User: How can a small helical binder grip a surface of mostly oily side chains, with a few polar groups among them? My target is an Armadillo-like helical protein from flowering plants (Mesangiospermae).

Target: MVDLATQLNEMKTLLLSCVNSNSKSEKSNLYSTLLQLQEHSVSDEKILKMMADSCHALLELMVGDVSDDDEEIAAQALKCMGFMIYHPSIVACISGT

Starting minibinder: SLELKRKIIEAVLNAAREFNQEEDVSMNIRKRIFKVYDLVRKGKASREELIEELRSIKSELDEDLVEAKEAVEKVIEILKSN

This is the structural model for those sequences.
């Protein structure tokens, strides 16, 4: 597995880029990175904290992409949302704002 | 109120989690519950519109998906009682 700090930094960079550019290729890269983090380290407290800290920005993108005409982007967004809301700490963060 | 909005969001996300645990829930239904979340978060729909969509979602879930149907009904109950 690539270094965790590197993957978290890549996720944050991709998130900012996706918010600013609305690029499908960058969204696909973001969602692929998130799925890799979730599959390999879903219980890792650092990953959970990072996702909680970014949860509103991530959900804003994912909820929009769920209705995207590109079926692959929509499916990736839906899958990422499903993994993200599995964790009660993230759900509490989302509902608390 | 803000507390009511939090309760509705928590209930909607709980329904989404129940859908994720069920192989038989279609992708369309999974998408629709997250759109309900978005409408609640943004304040973009009336209670009546939300209840109508939730009833439609519930009616499209297979009869044997009891926990998923109950989770949707809980959202409806919160919307109706407040």
């Amino acid at each position: 597995m690539v270094d965790l700090a590197t993957q978290l930094n890549e996720m944050k960079t991709l998130l900012l880029s996706c918010v600013n550019s609305n690029s499908k290729s960058e969204k696909s890269n973001l969602y692929s990175t998130l799925l890799q983090l979730q599959e390999h380290s879903v219980s890792d407290e650092k990953i959970l904290k990072m996702m909680a800290d970014s949860c509103h920005a991530l959900l804003e993108l994912m909820v929009g992409d769920v209705s995207d005409d590109d079926e692959e982007i929509a499916a990736q967004a839906l899958k990422c949302m499903g993994f993200m809301i599995y964790h009660p700490s993230i759900v509490a963060c989302i509902s608390g704002t | 109120s803000l507390e009511l909005k939090r309760k509705i969001i928590e209930a909607v996300l709980n329904a989404a989690r129940e859908f994720n645990q069920e192989e038989d829930v279609s992708m369309n239904i999974r998408k629709r519950i997250f759109k309900v979340y978005d409408l609640v978060r943004k304040g973009k729909a009336s209670r009546e519109e939300l209840i109508e969509e939730l009833r439609s979602i519930k009616s499209e879930l297979d009869e044997d998906l009891v926990e998923a149907k109950e989770a949707v009904e809980k959202v409806i109950e919160i919307l109706k009682s407040n």

Expert: Generally by fitting nonpolar groups together while leaving buried polar groups a partner. Here the binder's first two helices face the target. All structures and outcomes that follow are computed, not measured. Each variant is compared with its parent, the best design so far.

User: Take the binder edits arginine 6 to tyrosine, leucine 13 to aspartate, asparagine 20 to alanine and phenylalanine 34 to leucine. On the target, Arg6 meets Ser95 and Gly96, Leu13 meets Val91 and Ile94, Asn20 hydrogen-bonds to Gly82, and Phe34 rests on Leu78, Met81 and Ile85. Does this variant bind less well?

Expert: Yes, far less well by prediction, with no reliable placement. Burying aspartate against oily residues is a plausible cause, though no edit is isolated.

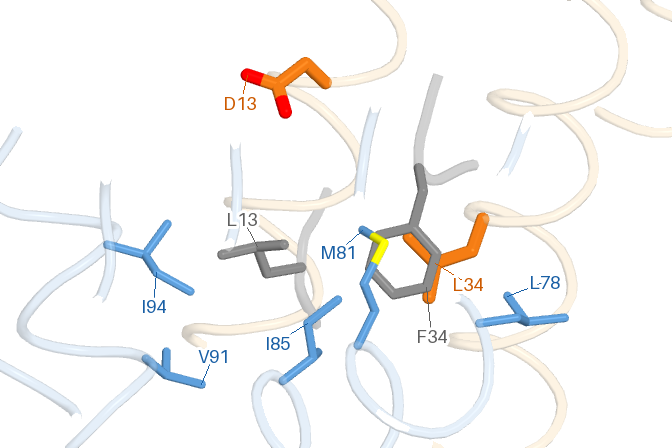
Binder edits phenylalanine 34 to leucine and leucine 13 to aspartate (old gray, new orange) by target Leu78, Met81, Ile85, Val91 and Ile94 (blue). Dashes in these pictures mark polar contacts in a single prediction; the text counts only contacts that most of the models share.

User: Is binding impaired by arginine 55 to glutamate, on the third helix, with no lasting target contact?

Expert: No, it's predicted to be preserved. Glutamate makes no steady contact either, which probably explains the tolerance. The parent stays.

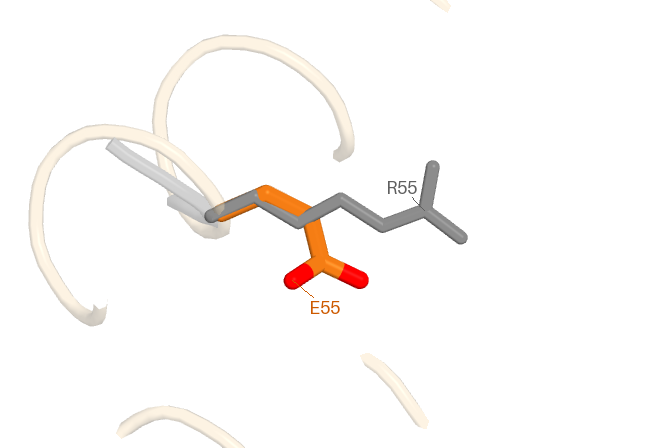
Arginine 55 to glutamate, with no target residue close enough to draw.

User: Consider asparagine 20 to glutamine, arginine 30 to valine, phenylalanine 34 to leucine and aspartate 38 to isoleucine. Besides the contacts already described, Arg30 grazes target Leu78 and Asp38 touches Val63. How well does this bind?

Expert: Probably about as well as before, so the parent stays. Gln20 hydrogen-bonds to the target backbone at Leu78 and Gly82, Leu34 meets Val63 and Met81, and Ile38 meets Glu60 and Val63. Gains and losses may cancel.

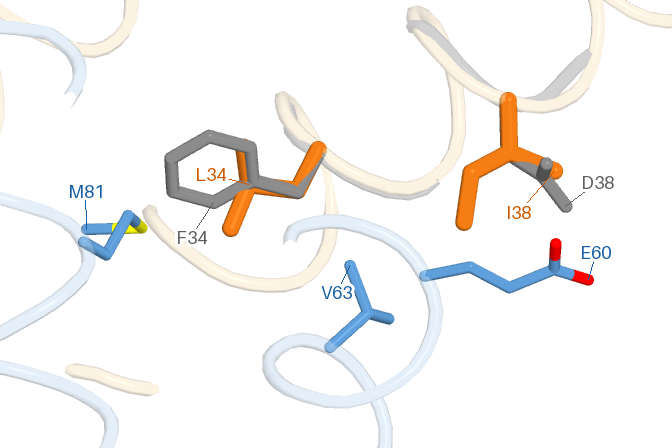
Phenylalanine 34 to leucine and aspartate 38 to isoleucine near target Glu60, Val63 and Met81, with the old binder overlaid on the new pose.

User: Next come glutamate 10 to aspartate, leucine 13 to isoleucine, alanine 16 to leucine and arginine 41 to proline. Glu10 hydrogen-bonds to target Ser95, Leu13 covers Val91 and Ile94, Ala16 skims Ile85, and Arg41 forms a salt bridge with Glu60. Is binding weaker?

Expert: Yes, predicted to be far weaker, with no dependable pose. Proline may disrupt the second helix, but the other edits could contribute.

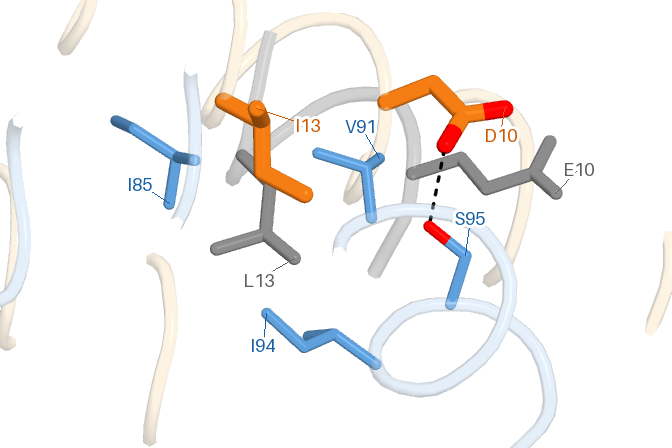
Leucine 13 to isoleucine and glutamate 10 to aspartate near target Ile85, Val91, Ile94 and Ser95.

User: Lys42 only brushes target Glu60. Is binding impaired by lysine 42 to glutamate?

Expert: Yes, severely in the prediction, and the pose becomes uncertain. The new negative charge probably repels Glu60; charges can interact without close packing.

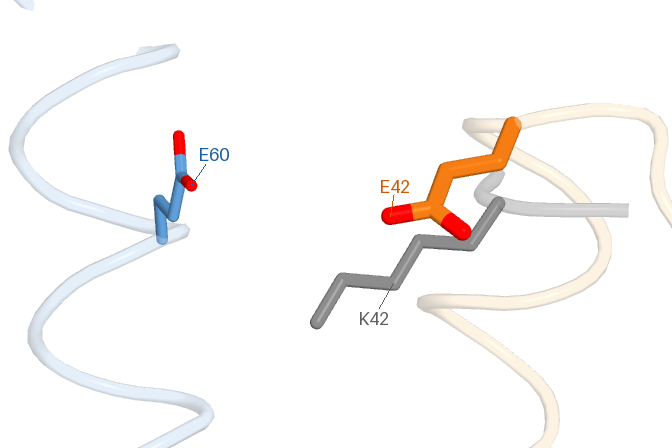
Lysine 42 to glutamate beside target Glu60.

User: Met27 lies against target Ala75 and Leu78. After methionine 27 to threonine, how well does it bind?

Expert: Probably about as well as before. Threonine hardly reaches Leu78, suggesting that methionine's packing adds little. The parent is kept.

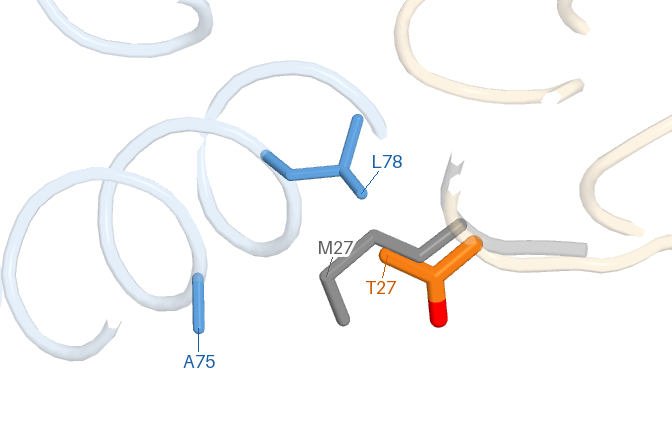
Methionine 27 to threonine near target Ala75 and Leu78.

User: Lys31 leans on target Val66 and Leu78. Does the lysine 31 to phenylalanine variant bind less well?

Expert: Yes, less well in the model, without a trustworthy pose. Lysine's flexible carbon chain may suit this spot better than a rigid ring.

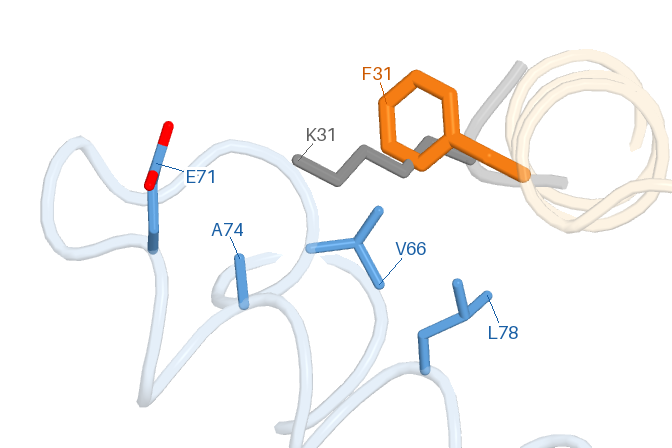
Lysine 31 to phenylalanine near target Val66, Glu71, Ala74 and Leu78.

User: Arg41 pairs with target Glu60. Is binding impaired by arginine 41 to histidine?

Expert: No, it's expected to hold, and the parent stays. Histidine gives up the salt bridge and just grazes target His56, so that bridge appears dispensable.

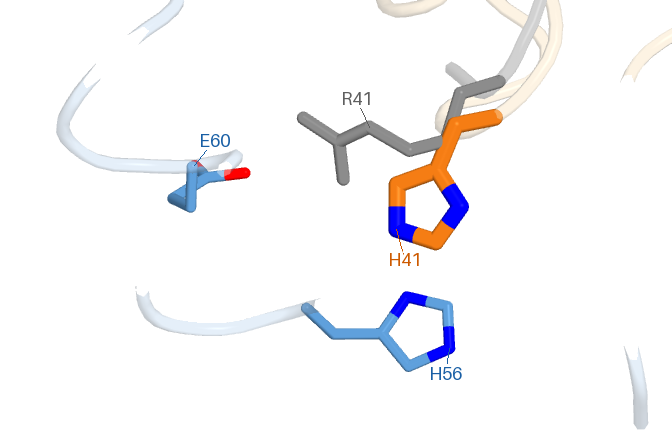
Arginine 41 to histidine near target His56 and Glu60.

User: How does it bind after leucine 13 to valine, where leucine covers target Val91 and Ile94?

Expert: Probably less well than before, and no clear pose emerges. Valine is also oily, but may lack leucine's reach and shape.

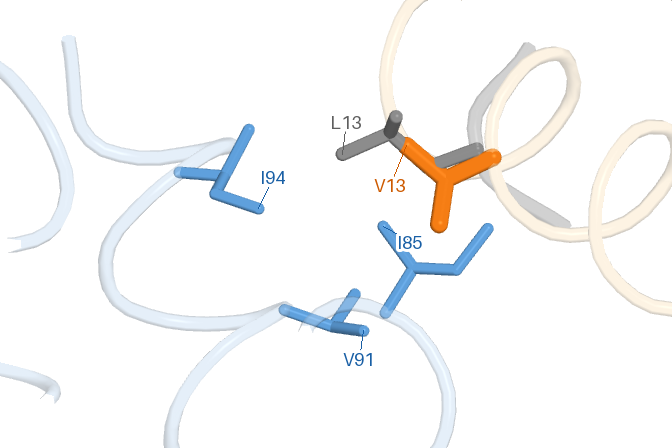
Leucine 13 to valine near target Ile85, Val91 and Ile94.

User: What about glutamate 10 to serine, arginine 17 to alanine, aspartate 38 to alanine and arginine 41 to tyrosine? The old residues meet target Ser95, the Ile85 backbone, Val63 and Glu60, respectively. Is this variant weaker?

Expert: Yes, weaker by prediction, with its placement unresolved. Alanine cannot supply Arg17's hydrogen bond, which may matter, but the edits can't be separated.

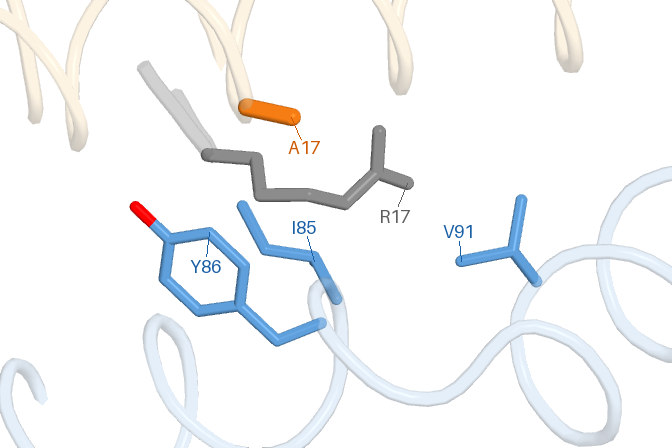
Arginine 17 to alanine near target Ile85, Tyr86 and Val91.

User: Phe34 sits on target Leu78, Met81 and Ile85. Is binding impaired by phenylalanine 34 to tryptophan?

Expert: Not at all; it's predicted to be enhanced, and this variant becomes the parent. Tryptophan keeps Met81 and Ile85 and trades Leu78 for Leu59. Its larger ring system likely fills this nonpolar hollow better.

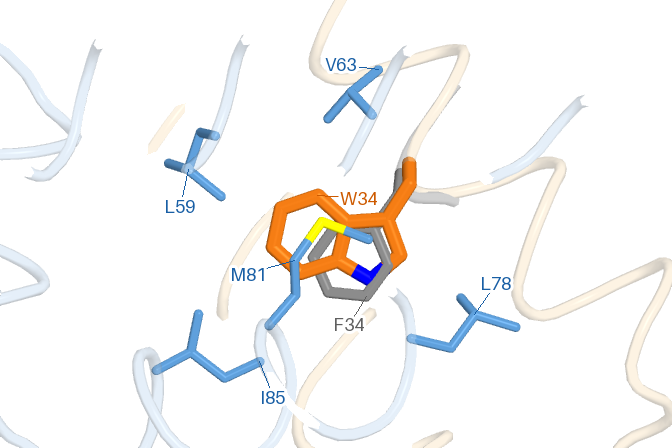
Phenylalanine 34 to tryptophan among target Leu59, Val63, Leu78, Met81 and Ile85.

User: From those contacts with Leu59, Met81 and Ile85, how well does it bind after tryptophan 34 to tyrosine?

Expert: Probably less well than before. Tyrosine returns to phenylalanine's contacts and loses Leu59, suggesting that tryptophan's reach matters. Trp34 stays.

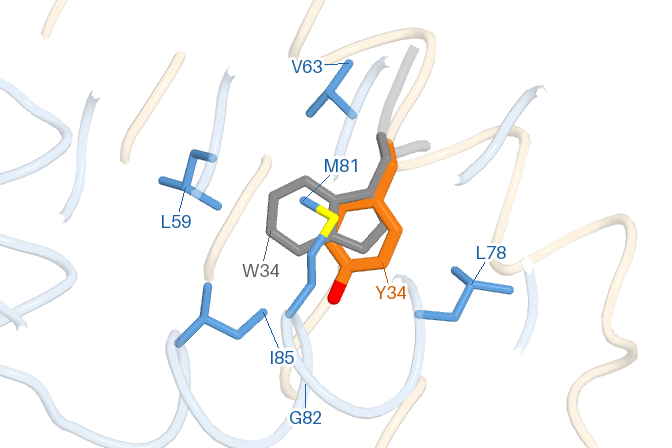
Tryptophan 34 to tyrosine among target Leu59, Val63, Leu78, Met81, Gly82 and Ile85.

User: In this parent, Lys31 touches target Val66. Does lysine 31 to phenylalanine weaken binding here?

Expert: Yes, greatly, according to the prediction. The ring does settle on Val66 and Leu78, so the contacts don't explain the loss.

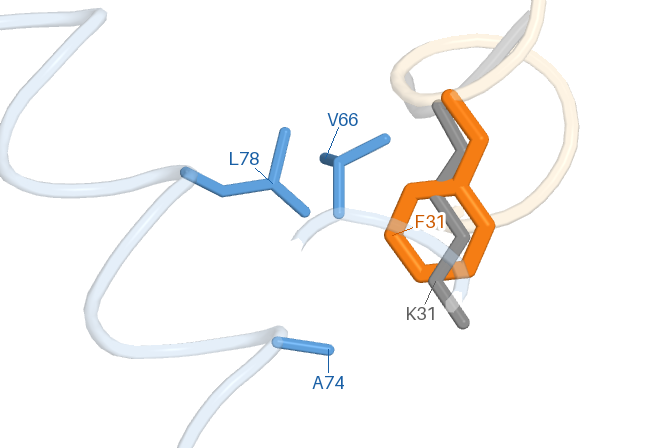
Lysine 31 to phenylalanine near target Val66, Ala74 and Leu78.

User: Tyr37 presses on target Leu59, Val63 and Ile94. Is binding impaired by tyrosine 37 to aspartate?

Expert: Yes, heavily in the model, which finds no convincing pose. A short, charged side chain probably leaves this oily patch uncovered and is costly to bury.

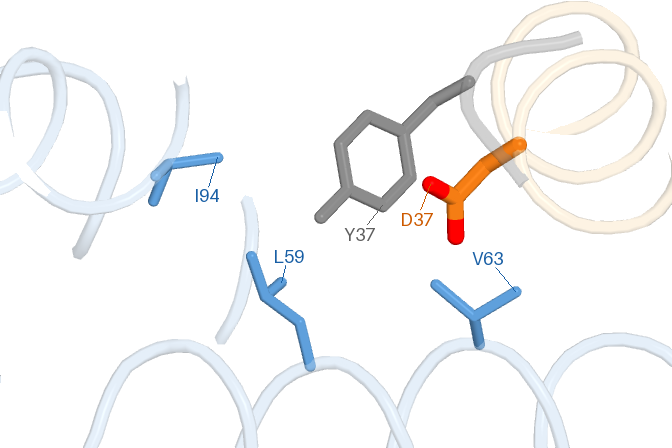
Tyrosine 37 to aspartate near target Leu59, Val63 and Ile94, with the variant overlaid on the earlier pose.

User: Now take leucine 2 to glutamate, glutamate 10 to histidine, asparagine 20 to isoleucine and glutamate 48 to serine. Leu2 and Glu48 lack steady contacts, Glu10 hydrogen-bonds to target Ser95, and Asn20 now only skims Gly82 and Tyr86. How well does this bind?

Expert: Probably better than before, making it the new parent. His10 rests on Ser95 and Thr97, Ile20 on Gly82 and Ile85, and Arg17 gains a hydrogen bond to the Tyr86 backbone. Positions 2 and 48 still make no lasting contact. Added packing may help, though no single edit can be credited.

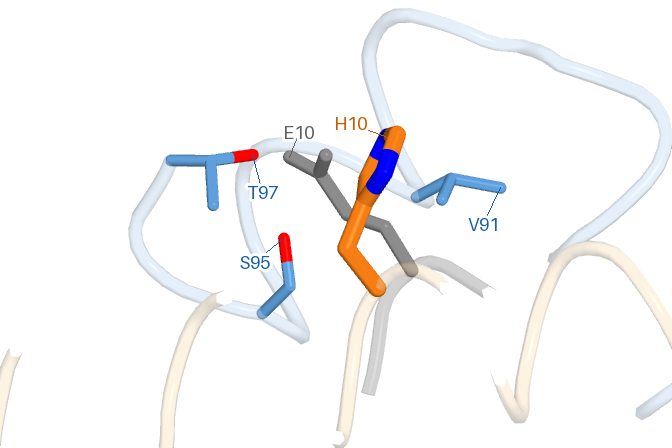
Glutamate 10 to histidine near target Val91, Ser95 and Thr97.

User: Consider arginine 17 to lysine, methionine 27 to asparagine, tryptophan 34 to tyrosine and tyrosine 37 to glutamine. Arg17 bonds to the target backbone at Ile85 and Tyr86, Met27 meets Ala75 and Leu78, Trp34 meets Leu59, Met81 and Ile85, and Tyr37 meets Val63 and Ile94. Does this bind less well?

Expert: Yes, far less well by prediction, with no credible pose. Tyrosine at 34 was already unfavorable alone, and losing the ring at 37 may compound that.

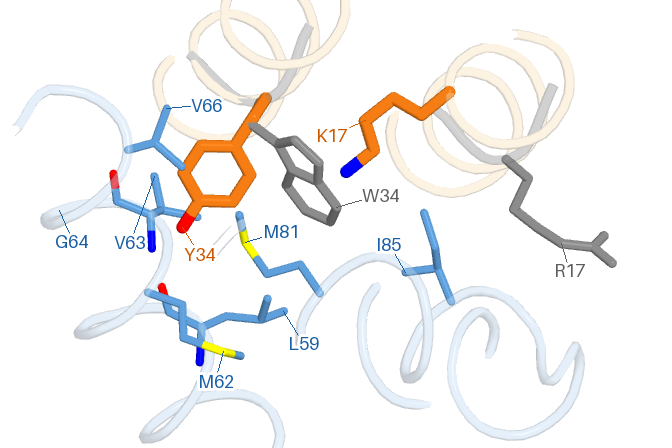
Tryptophan 34 to tyrosine and arginine 17 to lysine, overlaid on the earlier pose, with target residues including Leu59, Val63, Met81 and Ile85.

User: Which design is best overall, and what does this target want?

Expert: The current parent, carrying Glu2, His10, Ile20, Trp34 and Ser48, is predicted to bind far better than the start.

Final binder: SEELKRKIIHAVLNAAREFIQEEDVSMNIRKRIWKVYDLVRKGKASRSELIEELRSIKSELDEDLVEAKEAVEKVIEILKSN

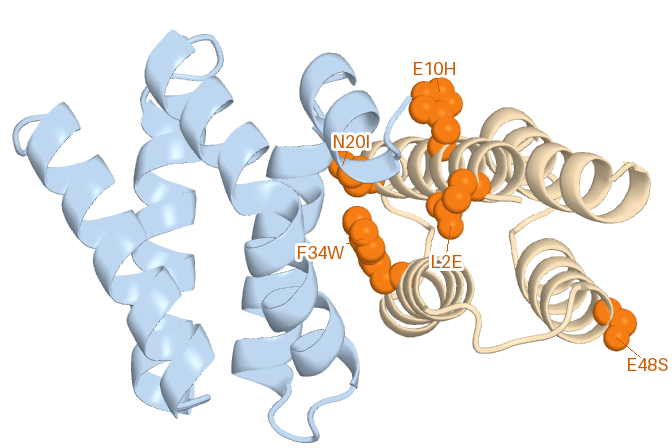
The final complex, with the target pale blue, the binder pale orange and the changed side chains as orange spheres.

The predictions favor a well-fitted nonpolar core: binder Trp34 against target Leu59, Met81 and Ile85, Tyr37 against Val63 and Ile94, and Leu13 against Val91 and Ile94. Around it, they favor flexible Lys31 over Val66 and Leu78, and Lys42, which now forms a salt bridge with Glu60. Arg17's backbone hydrogen bonds and the packing of His10 and Ile20 look useful, but are never tested alone. Binder positions 27, 41 and 55 tolerate the single edits tried. The predictions argue against shrinking 13 or 34 from leucine and tryptophan, putting phenylalanine at 31, or placing acidic side chains against the oily patch or beside target Glu60.